# Mutating an antibody Fv against a DUF4351 protein

The target is a DUF4351 domain-containing protein from unclassified Okeania, possibly just one domain of it.

Target sequence: MSPEELEIVENRGIAMQDERGRIAYAEEQGEARGEAKGRLNQAIALVKLLIIQRFGEVSEDISSQIEGLPLADVEDLVKAFLSFNSLQDLESWLQERLI

Starting Fv, numbered sequentially along each chain: VH: QVQLQQSGPGLVKPSGTLSLTCAVSGASISSLAIWSWVRQSPGRGLEWIGGILNSDKTFYSPSLKSRVTMSVDQPKNQFSLHLTSVTAADTAVYYCARREYFSSYWGQGTLVTVSS VL: DIQLTQSPSSLSVSVGDRVTITCRASQAIDYRLAWYQQKPGKAPKLLLYAADILASGVPSRFSGSGSGTDFTLTISSLQPEDFATYYCQHINGLVFFGGGTKVEIK

Folding the sequences together gives this model.
Amino acid sequence: MSPEELEIVENRGIAMQDERGRIAYAEEQGEARGEAKGRLNQAIALVKLLIIQRFGEVSEDISSQIEGLPLADVEDLVKAFLSFNSLQDLESWLQERLI
Amino acid sequence: QVQLQQSGPGLVKPSGTLSLTCAVSGASISSLAIWSWVRQSPGRGLEWIGGILNSDKTFYSPSLKSRVTMSVDQPKNQFSLHLTSVTAADTAVYYCARREYFSSYWGQGTLVTVSS
Amino acid sequence: DIQLTQSPSSLSVSVGDRVTITCRASQAIDYRLAWYQQKPGKAPKLLLYAADILASGVPSRFSGSGSGTDFTLTISSLQPEDFATYYCQHINGLVFFGGGTKVEIK
Repeated sequence: MSPEELEIVENRGIAMQDERGRIAYAEEQGEARGEAKGRLNQAIALVKLLIIQRFGEVSEDISSQIEGLPLADVEDLVKAFLSFNSLQDLESWLQERLI
Repeated sequence: QVQLQQSGPGLVKPSGTLSLTCAVSGASISSLAIWSWVRQSPGRGLEWIGGILNSDKTFYSPSLKSRVTMSVDQPKNQFSLHLTSVTAADTAVYYCARREYFSSYWGQGTLVTVSS
Repeated sequence: DIQLTQSPSSLSVSVGDRVTITCRASQAIDYRLAWYQQKPGKAPKLLLYAADILASGVPSRFSGSGSGTDFTLTISSLQPEDFATYYCQHINGLVFFGGGTKVEIK
């Protein structure tokens, strides 16, 4: 294979890898979003279970507020939950996220 | 389904008081939310006026704090805005809103014109 | 006191275009940023909150990214109903809005 022929093959390979890179990046973004949503749903389910076991059923209002939290806030809630003595502490914690 | 219905006069004289009411249906005014007023003047963006948390704690925009009050009427499931000493600069579309972390419900908007 | 600076202030685009709008906070605000859409004569509608979480009923062509100070709203393929003004918002006791970005038909 001549140097010129090798250069043509390498340039076609680079172009093909650029297209694969764009496709793979798009797929990675879609998978990352799906994994993040899955982790959020699992964390919400776990924290709701903890709340119910400790304090009993919660109002639909409280349940919907928890379901709307981003993952970082759900993780913070799990940490703060160890210090709660009542549902009022949970409500106060949720209210702080509104302001 | 939560709905917010605004009422109040659309014309206010300079130096007078702008007064608007927001009637809430489909949710309690006592729910975990902030009940807010936002305005939008012609050709300008959105400006937050203030809000009420749990029918008790109020938060006001620093630029309007000296002229604004808000109140809740729990039996009627309503909240209200009062803005005193109005000028032409207060001419705007006024919105009431219910704000949660993940959702936001808005009234229909009221154009209030400050004019003689 | 926090300032939100949106750019561009307006843009002219065609149906099918990819649209990117930026919002920059004057100081770090973590992921505490929301995006609203407003059509003429209508109240604003929540699109995204916590920087990248879609509100209920919002089409997946809308996405958000960023943390700290620099945030973006992306519309992957603009539809006719997406011509509107877009606002970013931050809440920290007080409420701060960006200046808005008007997305117009070319």

All structures and binding effects here are computed predictions, not laboratory measurements.

## Trial 1: heavy F102V with light Y49L, A50T and N92G

The starting Fv is the first template. Heavy Phe102 rests against target Ser64, Gln65 and Gly68. Light Tyr49 hydrogen-bonds to the target's Gly68 backbone, while light Ala50 touches target Pro70 and light Asn92 grazes target Ile99.

This binder is predicted to engage the target less tightly than the template does. No reliable complex emerges. Leucine cannot make the tyrosine's hydrogen bond, but any of the mutations could be responsible.

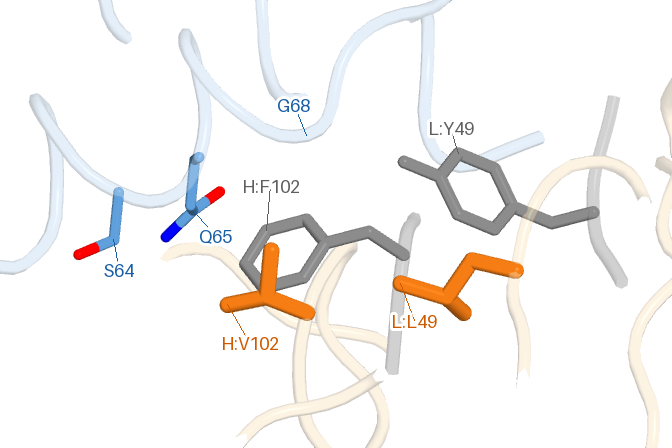
Heavy F102V and light Y49L by target Ser64, Gln65 and Gly68, with old side chains gray, new ones orange and target residues blue. These views use one predicted model apiece and draw its polar contacts as dashes; the text follows the consensus of the predictions, so the two can differ.

## Trial 2: heavy L32I and N54S

Heavy Leu32 contacts target Gln65, Leu94 and Gln95, and its backbone hydrogen-bonds to target Asp61 and Gln65. Heavy Asn54 brushes target Gln95.

We'd expect much stronger binding, and this variant becomes the template. Ile32 keeps those interactions and also packs against target Asp61 and Ile62, while Ser54 has no lasting contact. Isoleucine branches nearer the backbone, which may fit this helical surface better.

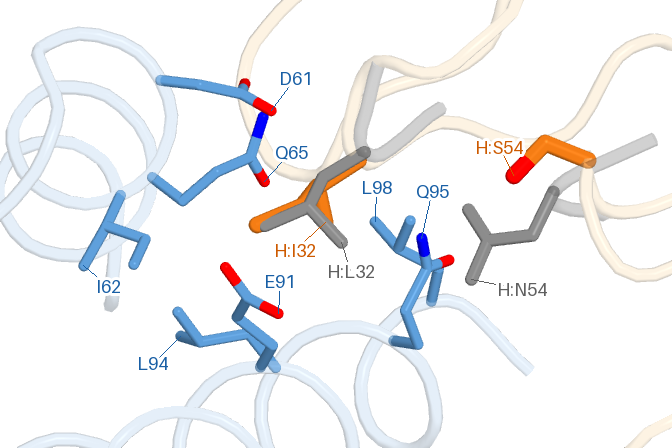
Heavy L32I and N54S with target Asp61, Ile62, Gln65, Leu94 and Gln95.

## Trial 3: heavy I34V and Y101E with light A50P and I53P

Heavy Ile34 meets target Leu98 and Ile99. Heavy Tyr101 lies against target Leu69, Pro70 and Arg97 and hydrogen-bonds to target Asp73. Light Ala50 and Ile53 both touch target Pro70.

In the prediction, these mutations appear to compromise binding severely. The binder's placement becomes uncertain. Swapping a ring for a charge could be costly, as could two prolines constraining one loop.

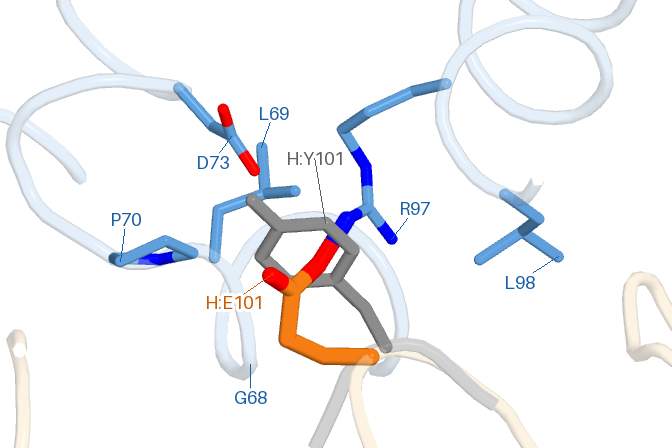
Heavy Y101E with target Leu69, Pro70, Asp73 and Arg97.

## Trial 4: heavy F102N

Heavy Phe102 covers target Ser64, Gln65 and Gly68.

The predicted result is a large regression from the template. There is no trustworthy structure to inspect, but asparagine's polar amide may be a poor cover for the surface at Gly68.

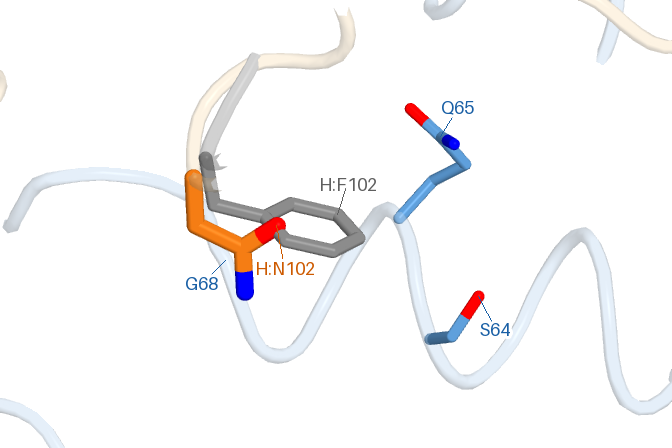
Heavy F102N, overlaid on the earlier pose, with target Ser64, Gln65 and Gly68.

## Trial 5: heavy S55V, K57R, E100T and S103E

Heavy Glu100 hydrogen-bonds to target Gln65 but sits near the similarly charged target Asp61. Heavy Ser55, Lys57 and Ser103 have no stable contacts.

This binder is modelled to engage the target more tightly, and it becomes the template. Arg57 forms a salt bridge with target Glu96, and Thr100 packs against Gln65. Val55 and Glu103 stay uninvolved. Nearby, heavy Ile32 and Leu53 gain packing, while heavy Arg99 loses a hydrogen bond to the target's Leu98 backbone. Adding an attraction and removing a repulsion plausibly both help, though neither is tested alone.

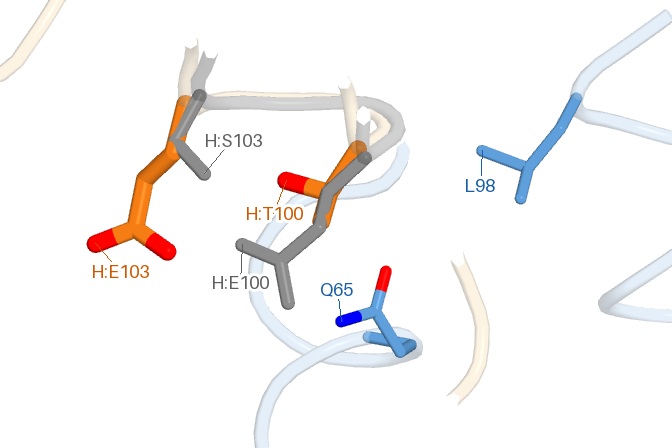
Heavy E100T and S103E with target Gln65 and Leu98.

## Trial 6: light Y31V

Light Tyr31 lies across target Pro70, Ala72 and Asp73, hydrogen-bonding to the aspartate.

We'd expect far weaker binding than the template's. Val31 makes no steady contact, probably because it lacks tyrosine's reach and hydroxyl. Neighboring light Arg32 loses its hydrogen bond to the target's Ile99 backbone and ends up near target Arg97, another positive charge.

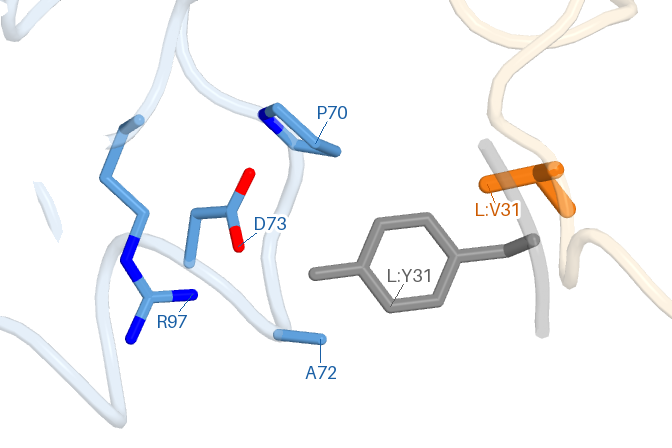
Light Y31V with target Pro70, Ala72, Asp73 and Arg97.

## Trial 7: heavy T100E with light Y31I

Heavy Thr100 touches target Gln65, and light Tyr31 spans target Pro70, Ala72 and Asp73.

The pair appears to undermine predicted binding badly. No dependable pose is found. Isoleucine, like valine, offers neither ring nor hydroxyl, and glutamate may restore the repulsion with target Asp61. Their shares cannot be separated.

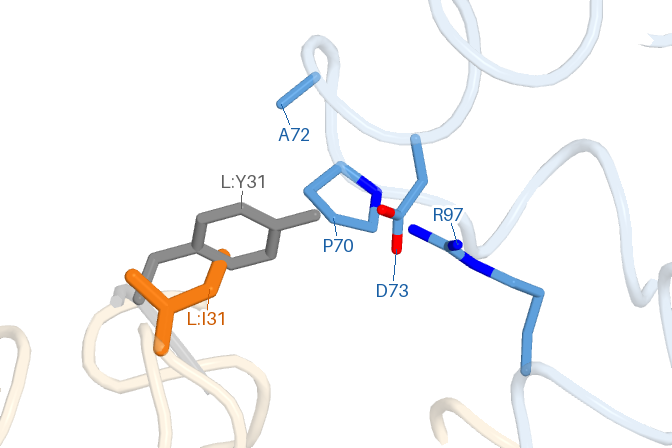
Light Y31I with target Pro70, Ala72, Asp73 and Arg97.

## Trial 8: heavy Y101D

In the current template, heavy Tyr101 nestles among target Gln65, Leu69, Leu94, Arg97 and Leu98, and hydrogen-bonds to the Leu94 backbone.

The computed outcome is a steep step down from the template. The complex is left undefined. A short, charged aspartate probably cannot fill this leucine-lined site and would be costly to bury there.

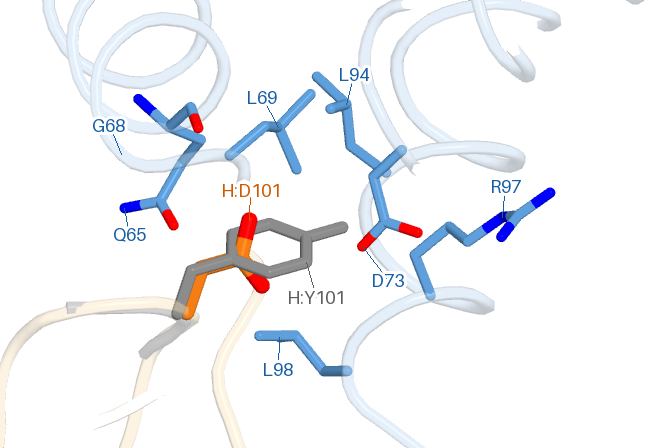
Heavy Y101D, overlaid on the earlier pose, with target Gln65, Leu69, Leu94, Arg97 and Leu98.

## Trial 9: heavy L53Y and Y101W

Heavy Leu53 contacts target Gln95, Leu98 and Ile99. Heavy Tyr101 occupies the site lined by target Leu69, Leu94 and Leu98.

This binder is predicted to hold the target less tightly than the template does. Trp101 touches target Leu69, Pro70, Asp73 and Leu98 but loses the Leu94 hydrogen bond. Tyr53 keeps Ile99 and gains a backbone hydrogen bond to Gln95, giving up its packing on Gln95 and Leu98. Heavy Ile34 also loses Ile99. Either larger side chain may be too bulky.

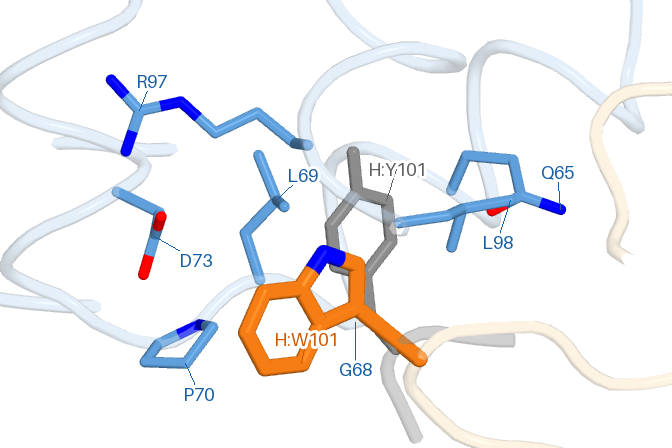
Heavy Y101W with target Leu69, Pro70, Asp73 and Leu98.

## Trial 10: heavy I32L, I34L, F102T and E103Q

Heavy Ile32 packs broadly, reaching target Asp61, Ile62, Gln65, Glu91, Leu94, Gln95 and Leu98. Heavy Ile34 meets target Leu98 and Ile99, heavy Phe102 covers target Ser64, Gln65 and Gly68, and heavy Glu103 has no steady partner.

We'd expect binding on par with the template's, so the template stays. Leu32 loses Asp61, Ile62 and Glu91, Leu34 keeps only Ile99, Thr102 keeps only Gly68, and Gln103 remains uninvolved. Heavy Tyr101 gains a backbone hydrogen bond to Gln65. Opposing effects may be cancelling.

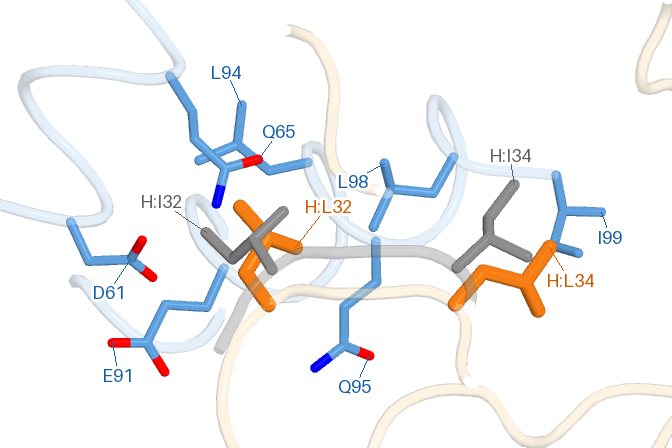
Heavy I32L and I34L with target Asp61, Gln65, Leu94, Leu98 and Ile99.

## Trial 11: heavy F59P

Heavy Phe59 only skims target Ile99.

The mutation appears neutral in the prediction and is not kept. Pro59 skims the same residue, and heavy Ala33 gains a backbone hydrogen bond to target Gln95. The ring probably contributes little at this edge.

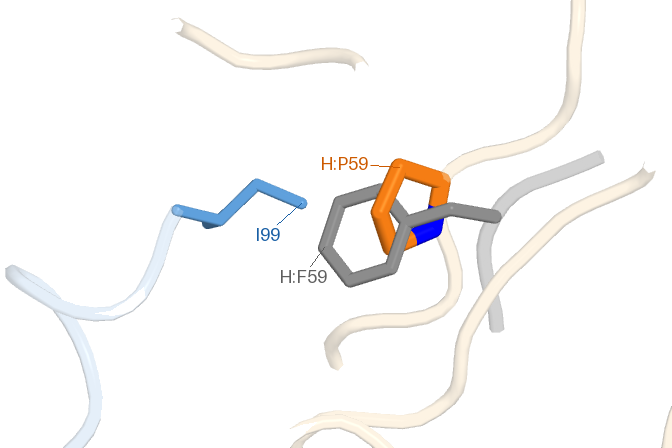
Heavy F59P with target Ile99.

## Trial 12: heavy S54T and Y101E

Heavy Ser54 now brushes target Gln95, while heavy Tyr101 sits among target Leu69, Leu94 and Leu98.

The forecast is a major regression from the template. No credible pose results. Glutamate is the likelier cause, since aspartate alone at position 101 has a similar effect.

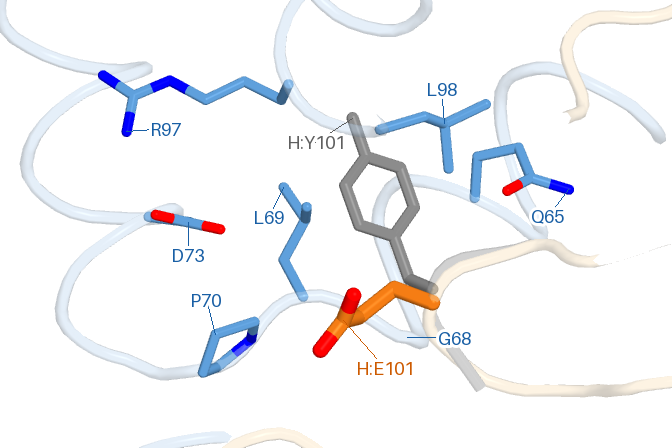
Heavy Y101E, overlaid on the earlier pose, with target Gln65, Leu69, Arg97 and Leu98.

## Trial 13: heavy I32L

Heavy Ile32 bridges the target helices carrying Ile62 and Leu94.

With leucine back, the binder is predicted to engage the target less tightly than the template does. Leu32 retains target Gln65, Leu94 and Gln95 but no longer packs against Asp61, Ile62, Glu91 or Leu98. Heavy Phe102 also loses Gln65. Because these side chains are isomers, shape is the likely difference, supporting a role for L32I in trial 2.

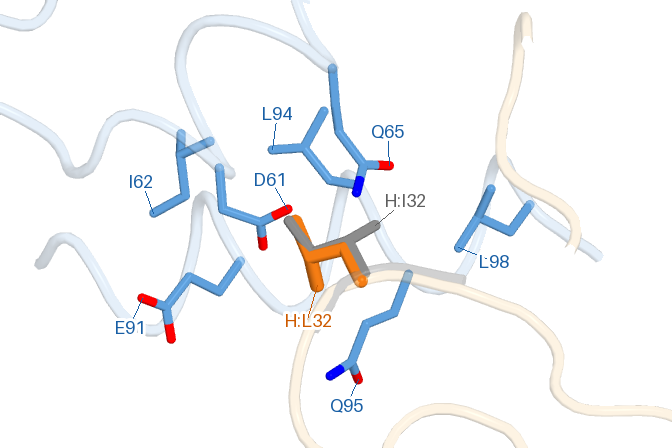
Heavy I32L with target Asp61, Ile62, Glu91, Leu94 and Leu98.

## Trial 14: heavy F102T

Heavy Phe102 lies against target Ser64, Gln65 and Gly68.

We'd expect stronger binding, and this variant becomes the template. Thr102 touches only Gly68, but its neighbors adjust. Heavy Arg98 forms a salt bridge with target Asp61, and the backbones of heavy Ala33 and Tyr101 hydrogen-bond to target Gln95 and Gln65, respectively. Heavy Ile32 lets go of Asp61.

Removing the ring may let the loop settle. Size alone cannot explain it, given asparagine's result on an earlier template, so threonine's branching and methyl group may matter. Valine shares both but was tried only alongside other mutations. This gain may also have offset I32L in trial 10.

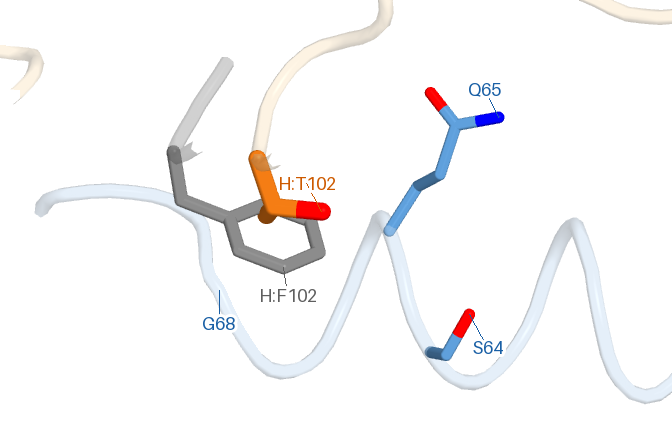
Heavy F102T with target Ser64, Gln65 and Gly68.

## Trial 15: heavy R98I

Heavy Arg98 pairs with target Asp61.

In the model, isoleucine appears to compromise binding heavily. No reliable complex remains. Losing the salt bridge is a plausible cause, though the arginine may also support its own loop.

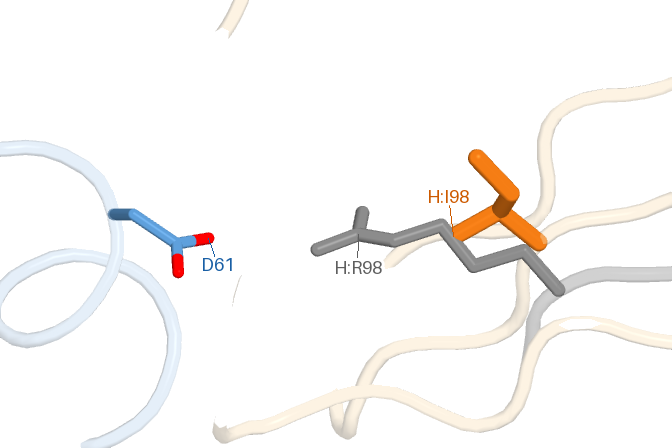
Heavy R98I with target Asp61.

## What this target wants

The best design comes from trial 14 and is predicted to bind far better than the starting Fv, with a confidently modelled interface. It carries heavy L32I, N54S, S55V, K57R, E100T, F102T and S103E, with the light chain unchanged.

Final sequence: VH: QVQLQQSGPGLVKPSGTLSLTCAVSGASISSIAIWSWVRQSPGRGLEWIGGILSVDRTFYSPSLKSRVTMSVDQPKNQFSLHLTSVTAADTAVYYCARRTYTESYWGQGTLVTVSS VL: DIQLTQSPSSLSVSVGDRVTITCRASQAIDYRLAWYQQKPGKAPKLLLYAADILASGVPSRFSGSGSGTDFTLTISSLQPEDFATYYCQHINGLVFFGGGTKVEIK

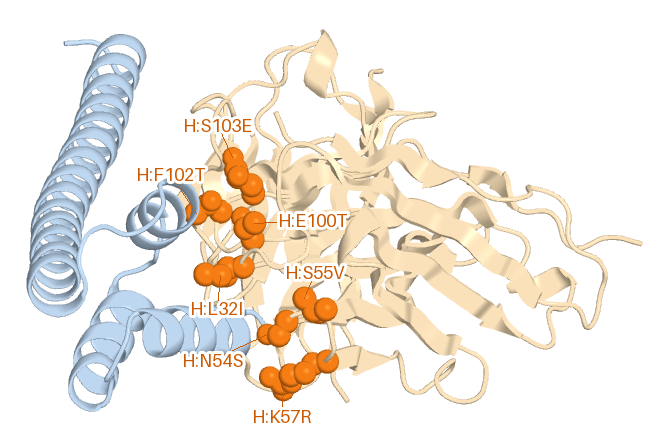
The final complex, with the target pale blue, the binder pale orange and mutated side chains as orange spheres.

The predictions favor a hydrophobic center, with isoleucine at heavy 32 between the target's helices and tyrosine at heavy 101 among target Leu69, Leu94 and Leu98. Heavy Ile34 and Leu53 add packing on target Leu98 and Ile99. Light Tyr31 supplies a ring and hydroxyl at target Pro70 and Asp73.

Around that center, they favor arginine at heavy 98 facing target Asp61 and threonine at heavy 102 over target Gly68. Heavy Arg57 opposite target Glu96 and an uncharged heavy Thr100 also look useful, though they arrived together.

The predictions argue against acids at heavy 101, leucine at heavy 32, asparagine at heavy 102, isoleucine at heavy 98 and aliphatic replacements for light Tyr31. With less certainty, they also discourage glutamate at heavy 100 and extra bulk at heavy 53 or 101.